Editing a minibinder against a C39 peptidase domain

The target is a cysteine peptidase family C39 domain-containing protein from Weeksellaceae.

Target sequence: MIRGIKLHKGGGDATKSFAENAGIKIERWIIETRVFGQSKDYTCVATSLRMALDDKGIIKSGEYLAKALNTTEDGARIKDIPEALYNSYIDDVVAVFEDDIKFSKLLEKLEDGDKAIVSLRTDEFKGHAVVLEKVENGQVFLRDPLPMNQGGSYSMKLEDFEKIFNDKAVIIKK

Starting binder sequence: MTDEEYRREYRRISDDLFREHDQALERRKRAGASPEELRKIADSQDEEFNATPGELRARYLAR

A model of the two together, with the target as the first chain:
């Protein structure tokens, strides 16, 4: 079971994005969609969901979504996003969980305007969740609940992203 | 407070805030609040949630 990151137990730096904690070079990216930072070291899934819902004009707090996701101090699972939406009566968002999916296959499934909440991990850190905005010109563009309380929007090389992609995603249909 | 009493009180507080927050956001949206106004309310809800149920938990653990 994949959980959100616990920065302080893994030695992670809450003032850095997940990619920076993983030693990956990033390029900061100015984005028109909203970026939110996670307020606790275990709320990355709720915060990623908050960003995806905000894109659709659905405004919820991070803690409200964390409760809907049954988040504990060990985090939450992105697989629980569709059920959290259903139980929160959010009917106008179509969310599809993909398990054991390679990134190239995920990209084949994404239609124009779709976004995804993707699971990331490294050997050093528990799983993390971010919003996948797009892939363009060999760069993967993300909105990240880290840095804590700030969030970030940035891109990285596709080959670097594939090293940390955890083969799980939730597709958020346009 | 026993561990069981703490968990029961924390759940009660959490459930109450959960309902209140959902209702408050929906009321303000129907009343025409802008997305930015709603985001500010949501941020305030996070602060209230952390101050009430998280404060109780922090007090319990500090005993």
């Amino acid at each position: 079971m994949i959980r959100g990151i616990k920065l302080h137990k893994g030695g992670g730096d809450a003032t850095k994005s997940f990619a920076e904690n993983a030693g990956i070079k990033i390029e900061r990216w100015i984005i028109e969609t909203r970026v939110f930072g996670q307020s606790k070291d275990y709320t990355c899934v709720a915060t990623s969901l908050r960003m995806a819902l905000d894109d659709k004009g659905i405004i919820k707090s991070g803690e409200y979504l964390a409760k809907a996701l049954n988040t504990t101090e060990d985090g939450a699972r992105i697989k629980d996003i569709p059920e959290a939406l259903y139980n929160s009566y959010i009917d106008d968002v179509v969310a599809v969980f993909e398990d054991d999916i390679k990134f190239s296959k995920l990209l084949e499934k994404l239609e124009d305007g779709d976004k995804a909440i993707v699971s990331l991990r490294t050997d050093e850190f528990k799983g993390h969740a971010v919003v996948l905005e797009k892939v363009e010109n060999g760069q993967v563009f993300l909105r990240d609940p880290l840095p804590m309380n700030q969030g970030g929007s940035y891109s990285m090389k596709l080959e670097d992203f594939e090293k940390i992609f955890n083969d799980k995603a939730v597709i958020i249909k346009k | 407070m026993t561990d069981e009493e703490y968990r029961r009180e924390y759940r009660r507080i959490s459930d109450d805030l959960f309902r209140e927050h959902d209702q408050a956001l929906e009321r303000r949206k129907r009343a025409g609040a802008s997305p930015e106004e709603l985001r500010k309310i949501a941020d305030s809800q996070d602060e209230e949630f952390n101050a009430t149920p998280g404060e109780l938990r922090a007090r319990y653990l500090a005993r």

All structures and binding effects described here come from computer prediction, not measurement.

1. R39Y yields a binder predicted to grip the target much less firmly than the starting design. On binder helix 2, R39 lies against target R34, F36 and I59 and forms a salt bridge with target D54. Tyrosine keeps that packing but offers D54 only a hydrogen bond, and the pose shifts. The lost charge pairing is a likely cause, and R39 stays.

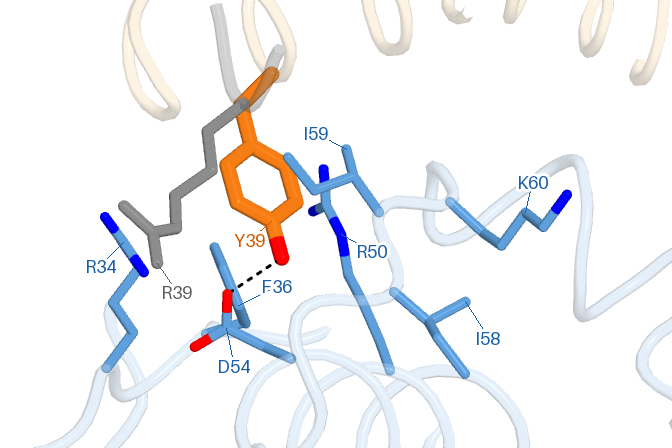
R39Y near target R34, F36, D54 and I59, with the old side chain gray, the new one orange and target residues blue. Throughout, dashed lines are the polar contacts of just the one model drawn; only those that persist from model to model count as bonds in the text.

2. For predicted binding, P35L with R57E is beneficial, and this design becomes the running best. P35 has no steady contact, whereas leucine packs against target G57 and I59. Binder position 57 makes no lasting contact with either side chain. The added nonpolar contact is a plausible explanation, though the edits are not tested separately.

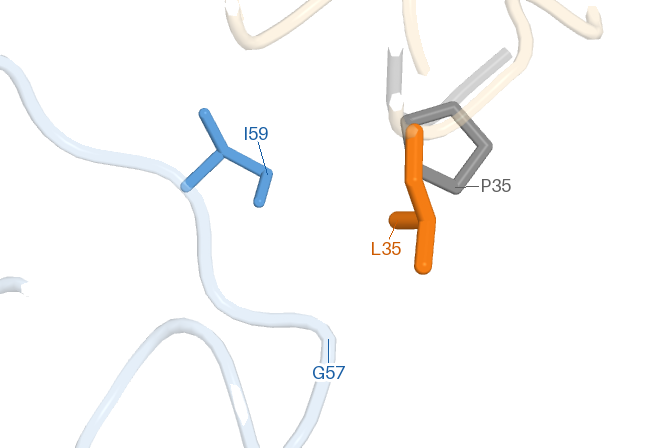
P35L beside target G57 and I59.

3. The outcome of D46H is a large predicted loss of binding, so it is dropped. Binder D46 hydrogen-bonds to target S61 and the backbone of G62 and E63, at the start of a helix. A small carboxylate suits the exposed backbone NH groups of such a site. Histidine is bulkier and lacks the negative charge, which may be why no reliable pose emerges.

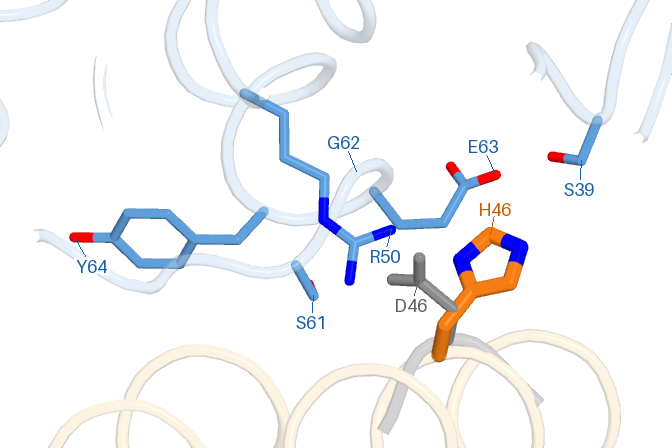
D46H laid onto the earlier design's pose, near target S61, G62 and E63.

4. The computed effect of L38I, Q45V and F49V on binding is strongly detrimental, and none is kept. In the running best, L38 rests on target I59, Q45 grazes target S61 and F49 lies against target E63. The variant cannot be placed with confidence. All three replacements are beta-branched and may strain helix 2, but no single one can be blamed.

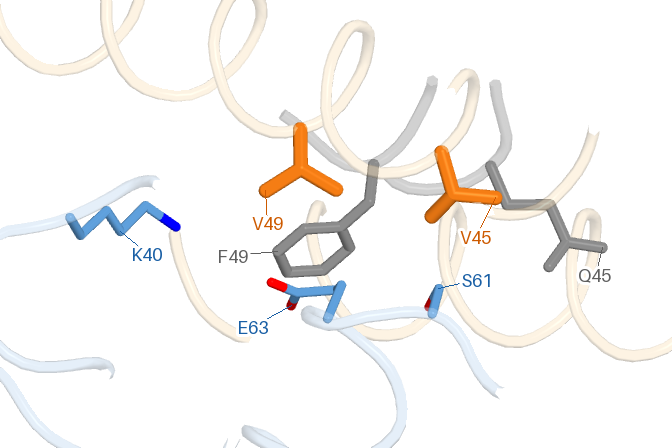
F49V and Q45V with target K40, S61 and E63.

5. The binder receives R11E, and predicted binding is essentially unchanged. On helix 1, R11 has no steady partner, and glutamate only brushes target K67. The charges are complementary, but the contact seems too marginal to matter. The running best keeps R11.

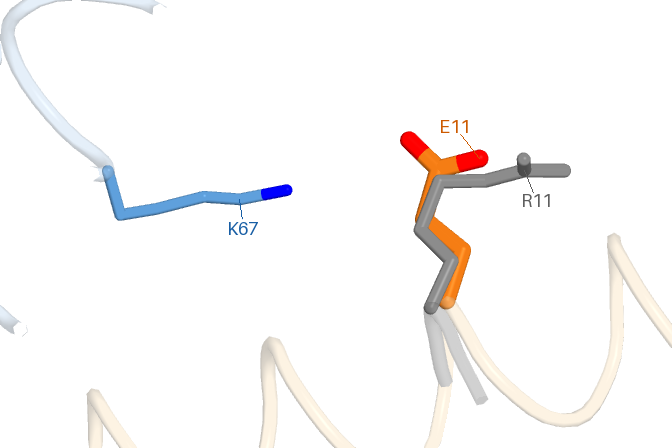
R11E near target K67.

6. Following E36D, L38A and F49H, the modelled complex is far less stable, and the set is discarded. D36 keeps the salt bridge to target R34, A38 still touches target I59, and H49 adds hydrogen bonds to target K40 and E63. These contacts do not explain the drop, although less nonpolar surface at binder positions 38 and 49 could contribute.

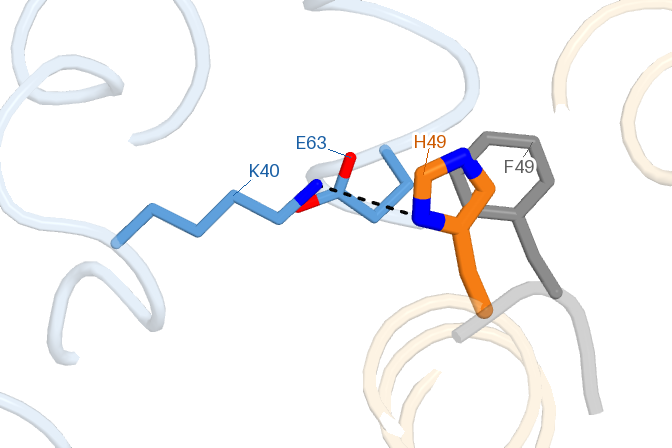
F49H with target K40 and E63.

7. N50G gives a binder expected to hold the target less firmly than the running best. Glycine cannot make the hydrogen bond from binder N50 to target K40, and its flexibility may also loosen helix 2. N50 is retained.

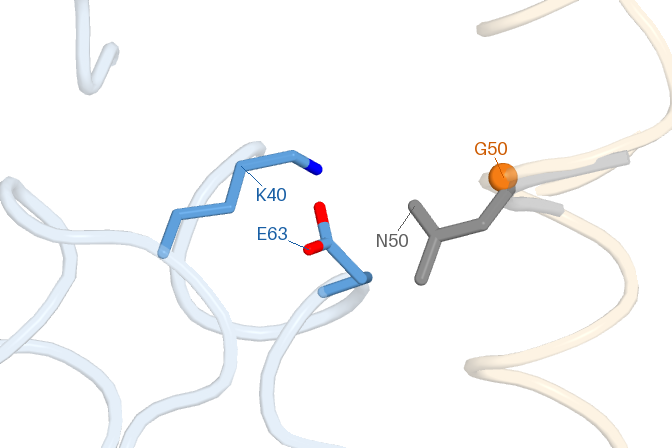
N50G near target K40 and E63.

8. In the prediction, D43A is harmful to binding. Binder D43 forms a salt bridge with target R50, while alanine has no steady contact. New contacts elsewhere apparently fail to make up for that charge pair, so D43 stays.

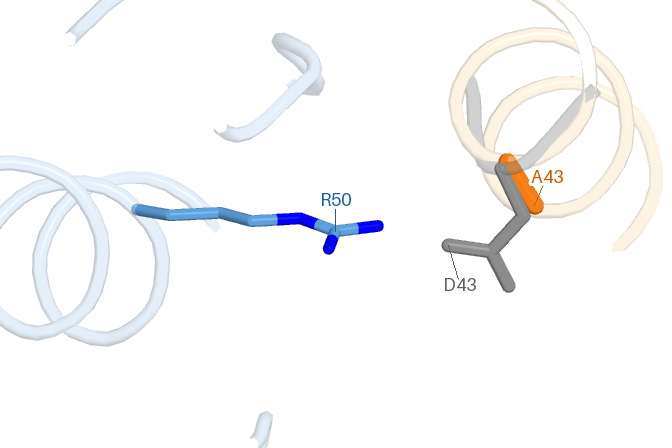
D43A opposite target R50.

9. The outcome of A42K with N50K is a large computed loss of binding, and both are dropped. Binder A42 sits against target S61, where a long side chain may not fit. Lysine at binder position 50 would replace a hydrogen bond to target K40 with a like charge. With no dependable pose for the variant, both explanations remain guesses.

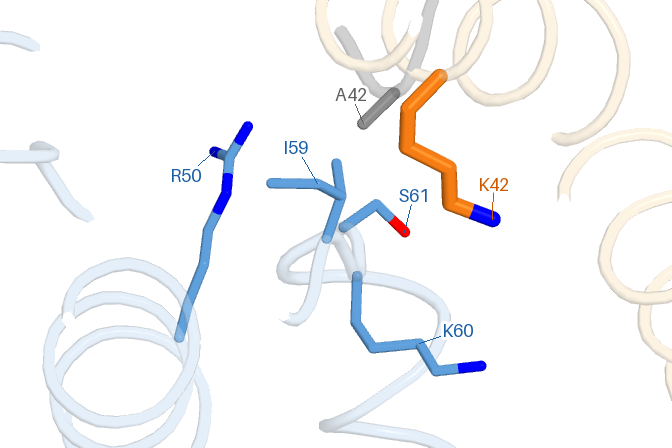
A42K near target I59, K60 and S61.

10. The predicted effect of F18K, D22E and D46E is strongly unfavorable, so the running best stands. K18 loses the packing on target E63 and places a positive charge by target K67. E22 preserves the salt bridge to target K60. E46 keeps the backbone hydrogen bonds but trades target S61 for S39 and brings its charge close to E63. Either repulsion could contribute.

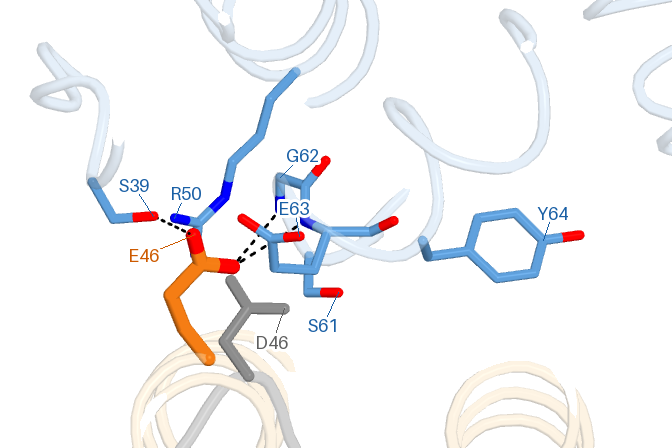
D46E among target S39, S61, G62 and E63.

11. K29E and R39A are made together, and predicted binding declines sharply. Binder K29 only skims target G57, and glutamate makes no steady contact. A39 gives up target D54 and I59, and binder E36 loses its salt bridge to target R34. The result is consistent with step 1, though K29E may share responsibility. Neither is kept.

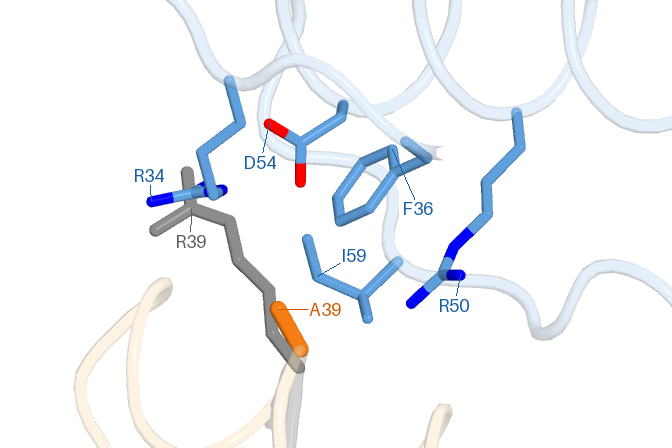
R39A with target R34, F36, R50, D54 and I59.

12. Following A42I, Q45F and D46V, the complex is predicted to be much less stable, and all are rejected. No trustworthy pose is found. Valine cannot reproduce the side-chain hydrogen bonds of D46, and the larger residues at binder positions 42 and 45 may crowd target S61.

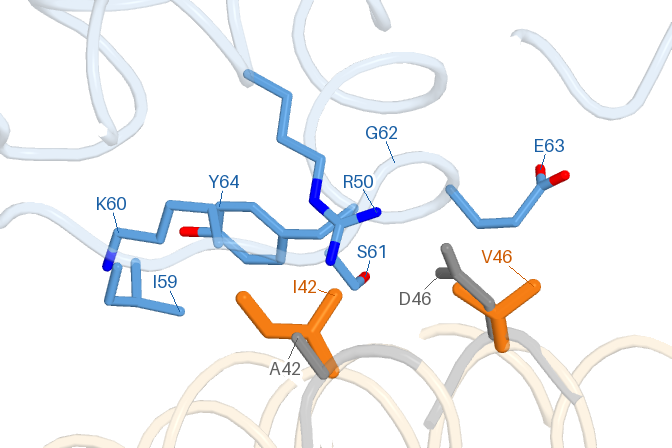
D46V and A42I laid onto the earlier design's pose, near target S61, G62 and E63.

13. F18L yields a binder predicted to grip more firmly, and it becomes the running best. Leucine packs on the same target residues as phenylalanine: E63, Y64 and K67. Further along helix 1, binder L25 now packs on target K60 and binder E26 forms a salt bridge with it. The smaller nonpolar side chain may let the helix settle more snugly.

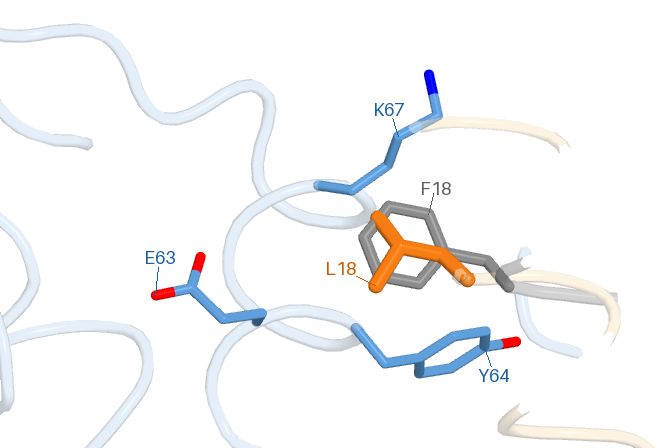
F18L against target E63, Y64 and K67.

14. For computed binding, E26R, K29A and F49Y together are inconsequential, and they are not adopted. R26 swaps the salt bridge with target K60 for a like-charge approach but hydrogen-bonds to the backbone of target S88. A29 loses a faint contact with target G57, and Y49 still packs on target E63. Gains and losses may cancel.

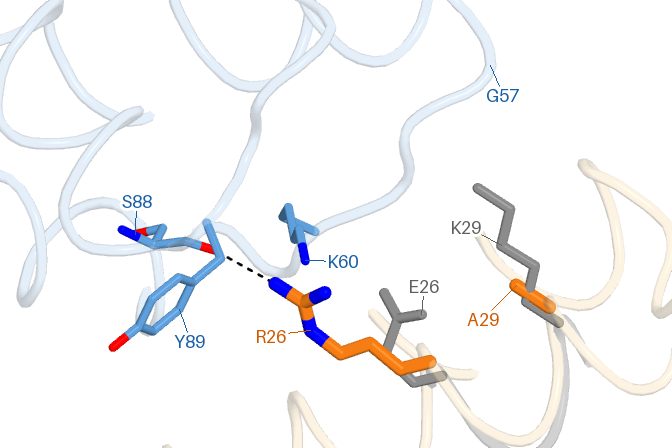
E26R and K29A with target G57, K60 and S88.

15. The outcome of R11E, E36D and P53A is a predicted gain in binding, and all three enter the running best. E11 now forms a salt bridge with target K67, D36 maintains the one with target R34, and binder position 53 remains without steady contact. Alanine could suit helix 2 better than proline. R11E alone was neutral on an earlier design in step 5, so the new bridge cannot simply take the credit.

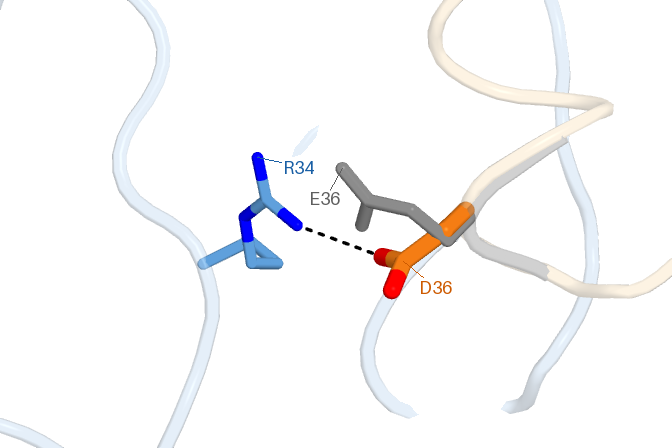
E36D beside target R34.

16. The modelled effect of D15E, L18Y and L35R on binding is detrimental, and they are set aside. E15 barely reaches target K67, with which D15 forms a salt bridge. Y18 leaves target E63 and reaches target A68 and S88, while R35 loses the packing on target I59. Any of these changes could account for the decline.

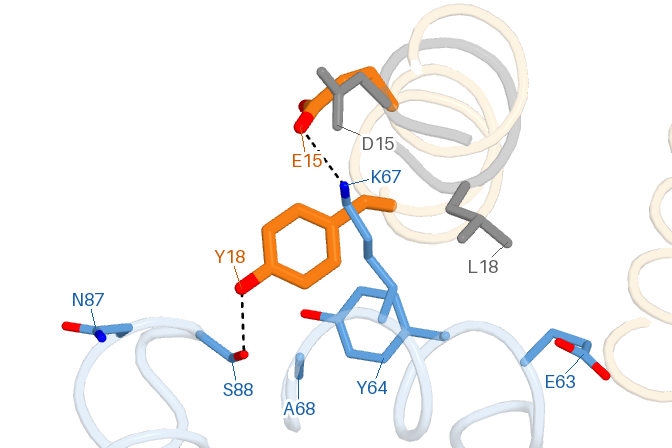
L18Y and D15E near target E63, Y64, K67, A68 and S88.

17. The binder receives L18N, R39H and F49L, and expected binding falls steeply. N18 keeps target Y64 but loses E63 and K67. H39 hydrogen-bonds to target R50 and D54 without a salt bridge, and L49 still packs on target E63. As in step 1, a hydrogen bond may be a poor substitute for arginine's charge, though the edits are not separated. None is carried forward.

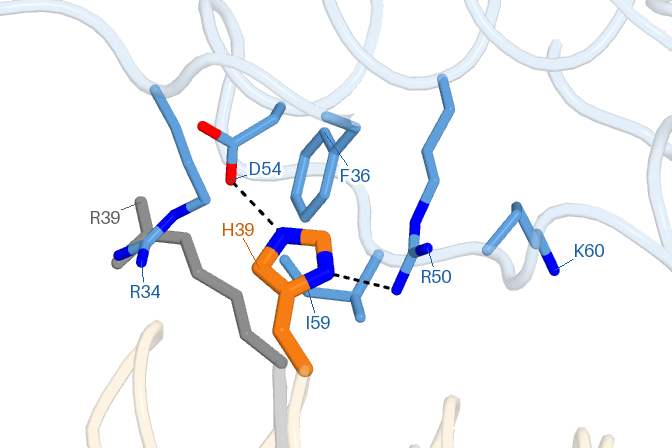
R39H with target R34, F36, R50, D54 and I59.

18. Following L18E, the predicted complex is less stable. Glutamate packs on target Y64 and K67 but loses E63 and forms no salt bridge with the lysine. Binder L25 and E26 also lose their contacts with target K60. This site appears to prefer a compact nonpolar side chain, and L18 stays.

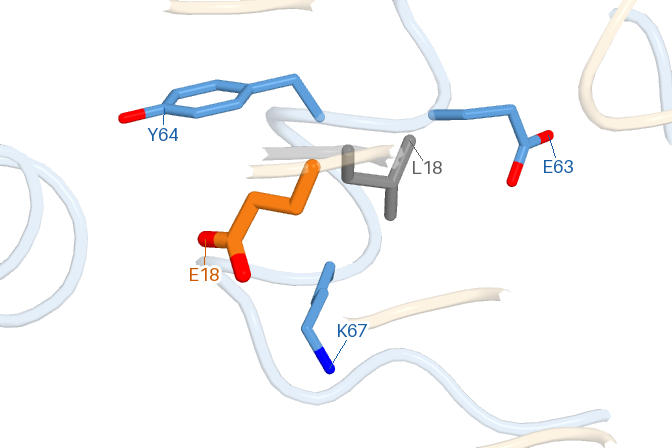
L18E by target E63, Y64 and K67.

19. L35I gives a binder predicted to hold the target about as firmly as the running best. Isoleucine covers target G57 and I59 as leucine does, suggesting that either nonpolar shape serves. L35 is kept.

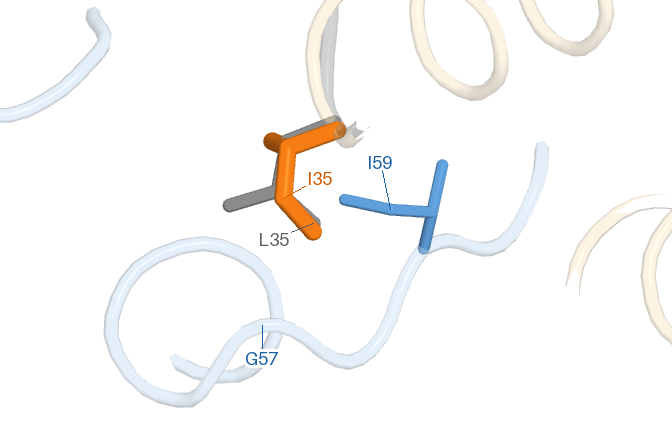
L35I against target G57 and I59.

The best design overall comes from step 15. It carries R11E, F18L, P35L, E36D, P53A and R57E, has a confidently modelled interface, and is predicted to bind far better than the starting design.

Final binder sequence: MTDEEYRREYERISDDLLREHDQALERRKRAGASLDELRKIADSQDEEFNATAGELEARYLAR

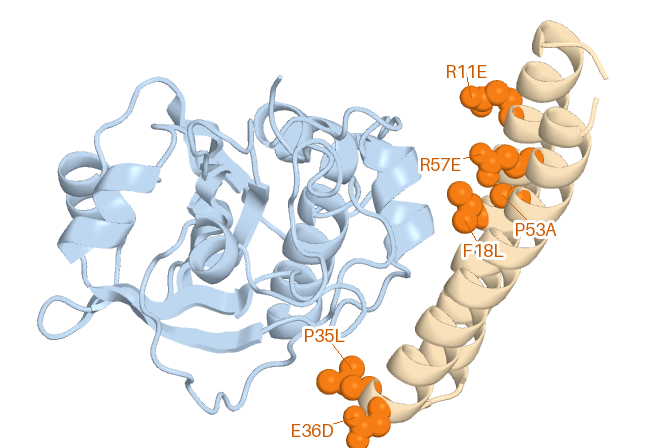
The final complex, with the target pale blue, the binder pale orange and side chains that differ from the start as orange spheres.

On binder helix 2, the predictions favor arginine at 39 to pair with target D54 and aspartate at 46 to meet target S61 and the G62 and E63 backbone. Single replacements at either position bring large predicted losses. They also favor D43 opposite target R50 and N50 as a hydrogen-bond partner for target K40. Leucine or isoleucine at binder position 35 covers target I59 alongside L38. With less certainty, since they change only in combinations, binder position 42 seems best kept small and 49 aromatic.

On helix 1, the predictions favor leucine at 18 against target E63, Y64 and K67. Acidic binder residues surround it, with E11 and D15 facing target K67, and D22 and E26 facing target K60, although the individual value of these pairs is not established. The predictions argue against polar or charged residues at binder position 18, removing the positive charge at 39, enlarging or neutralizing D46, and stripping the polar side chains from 43 and 50.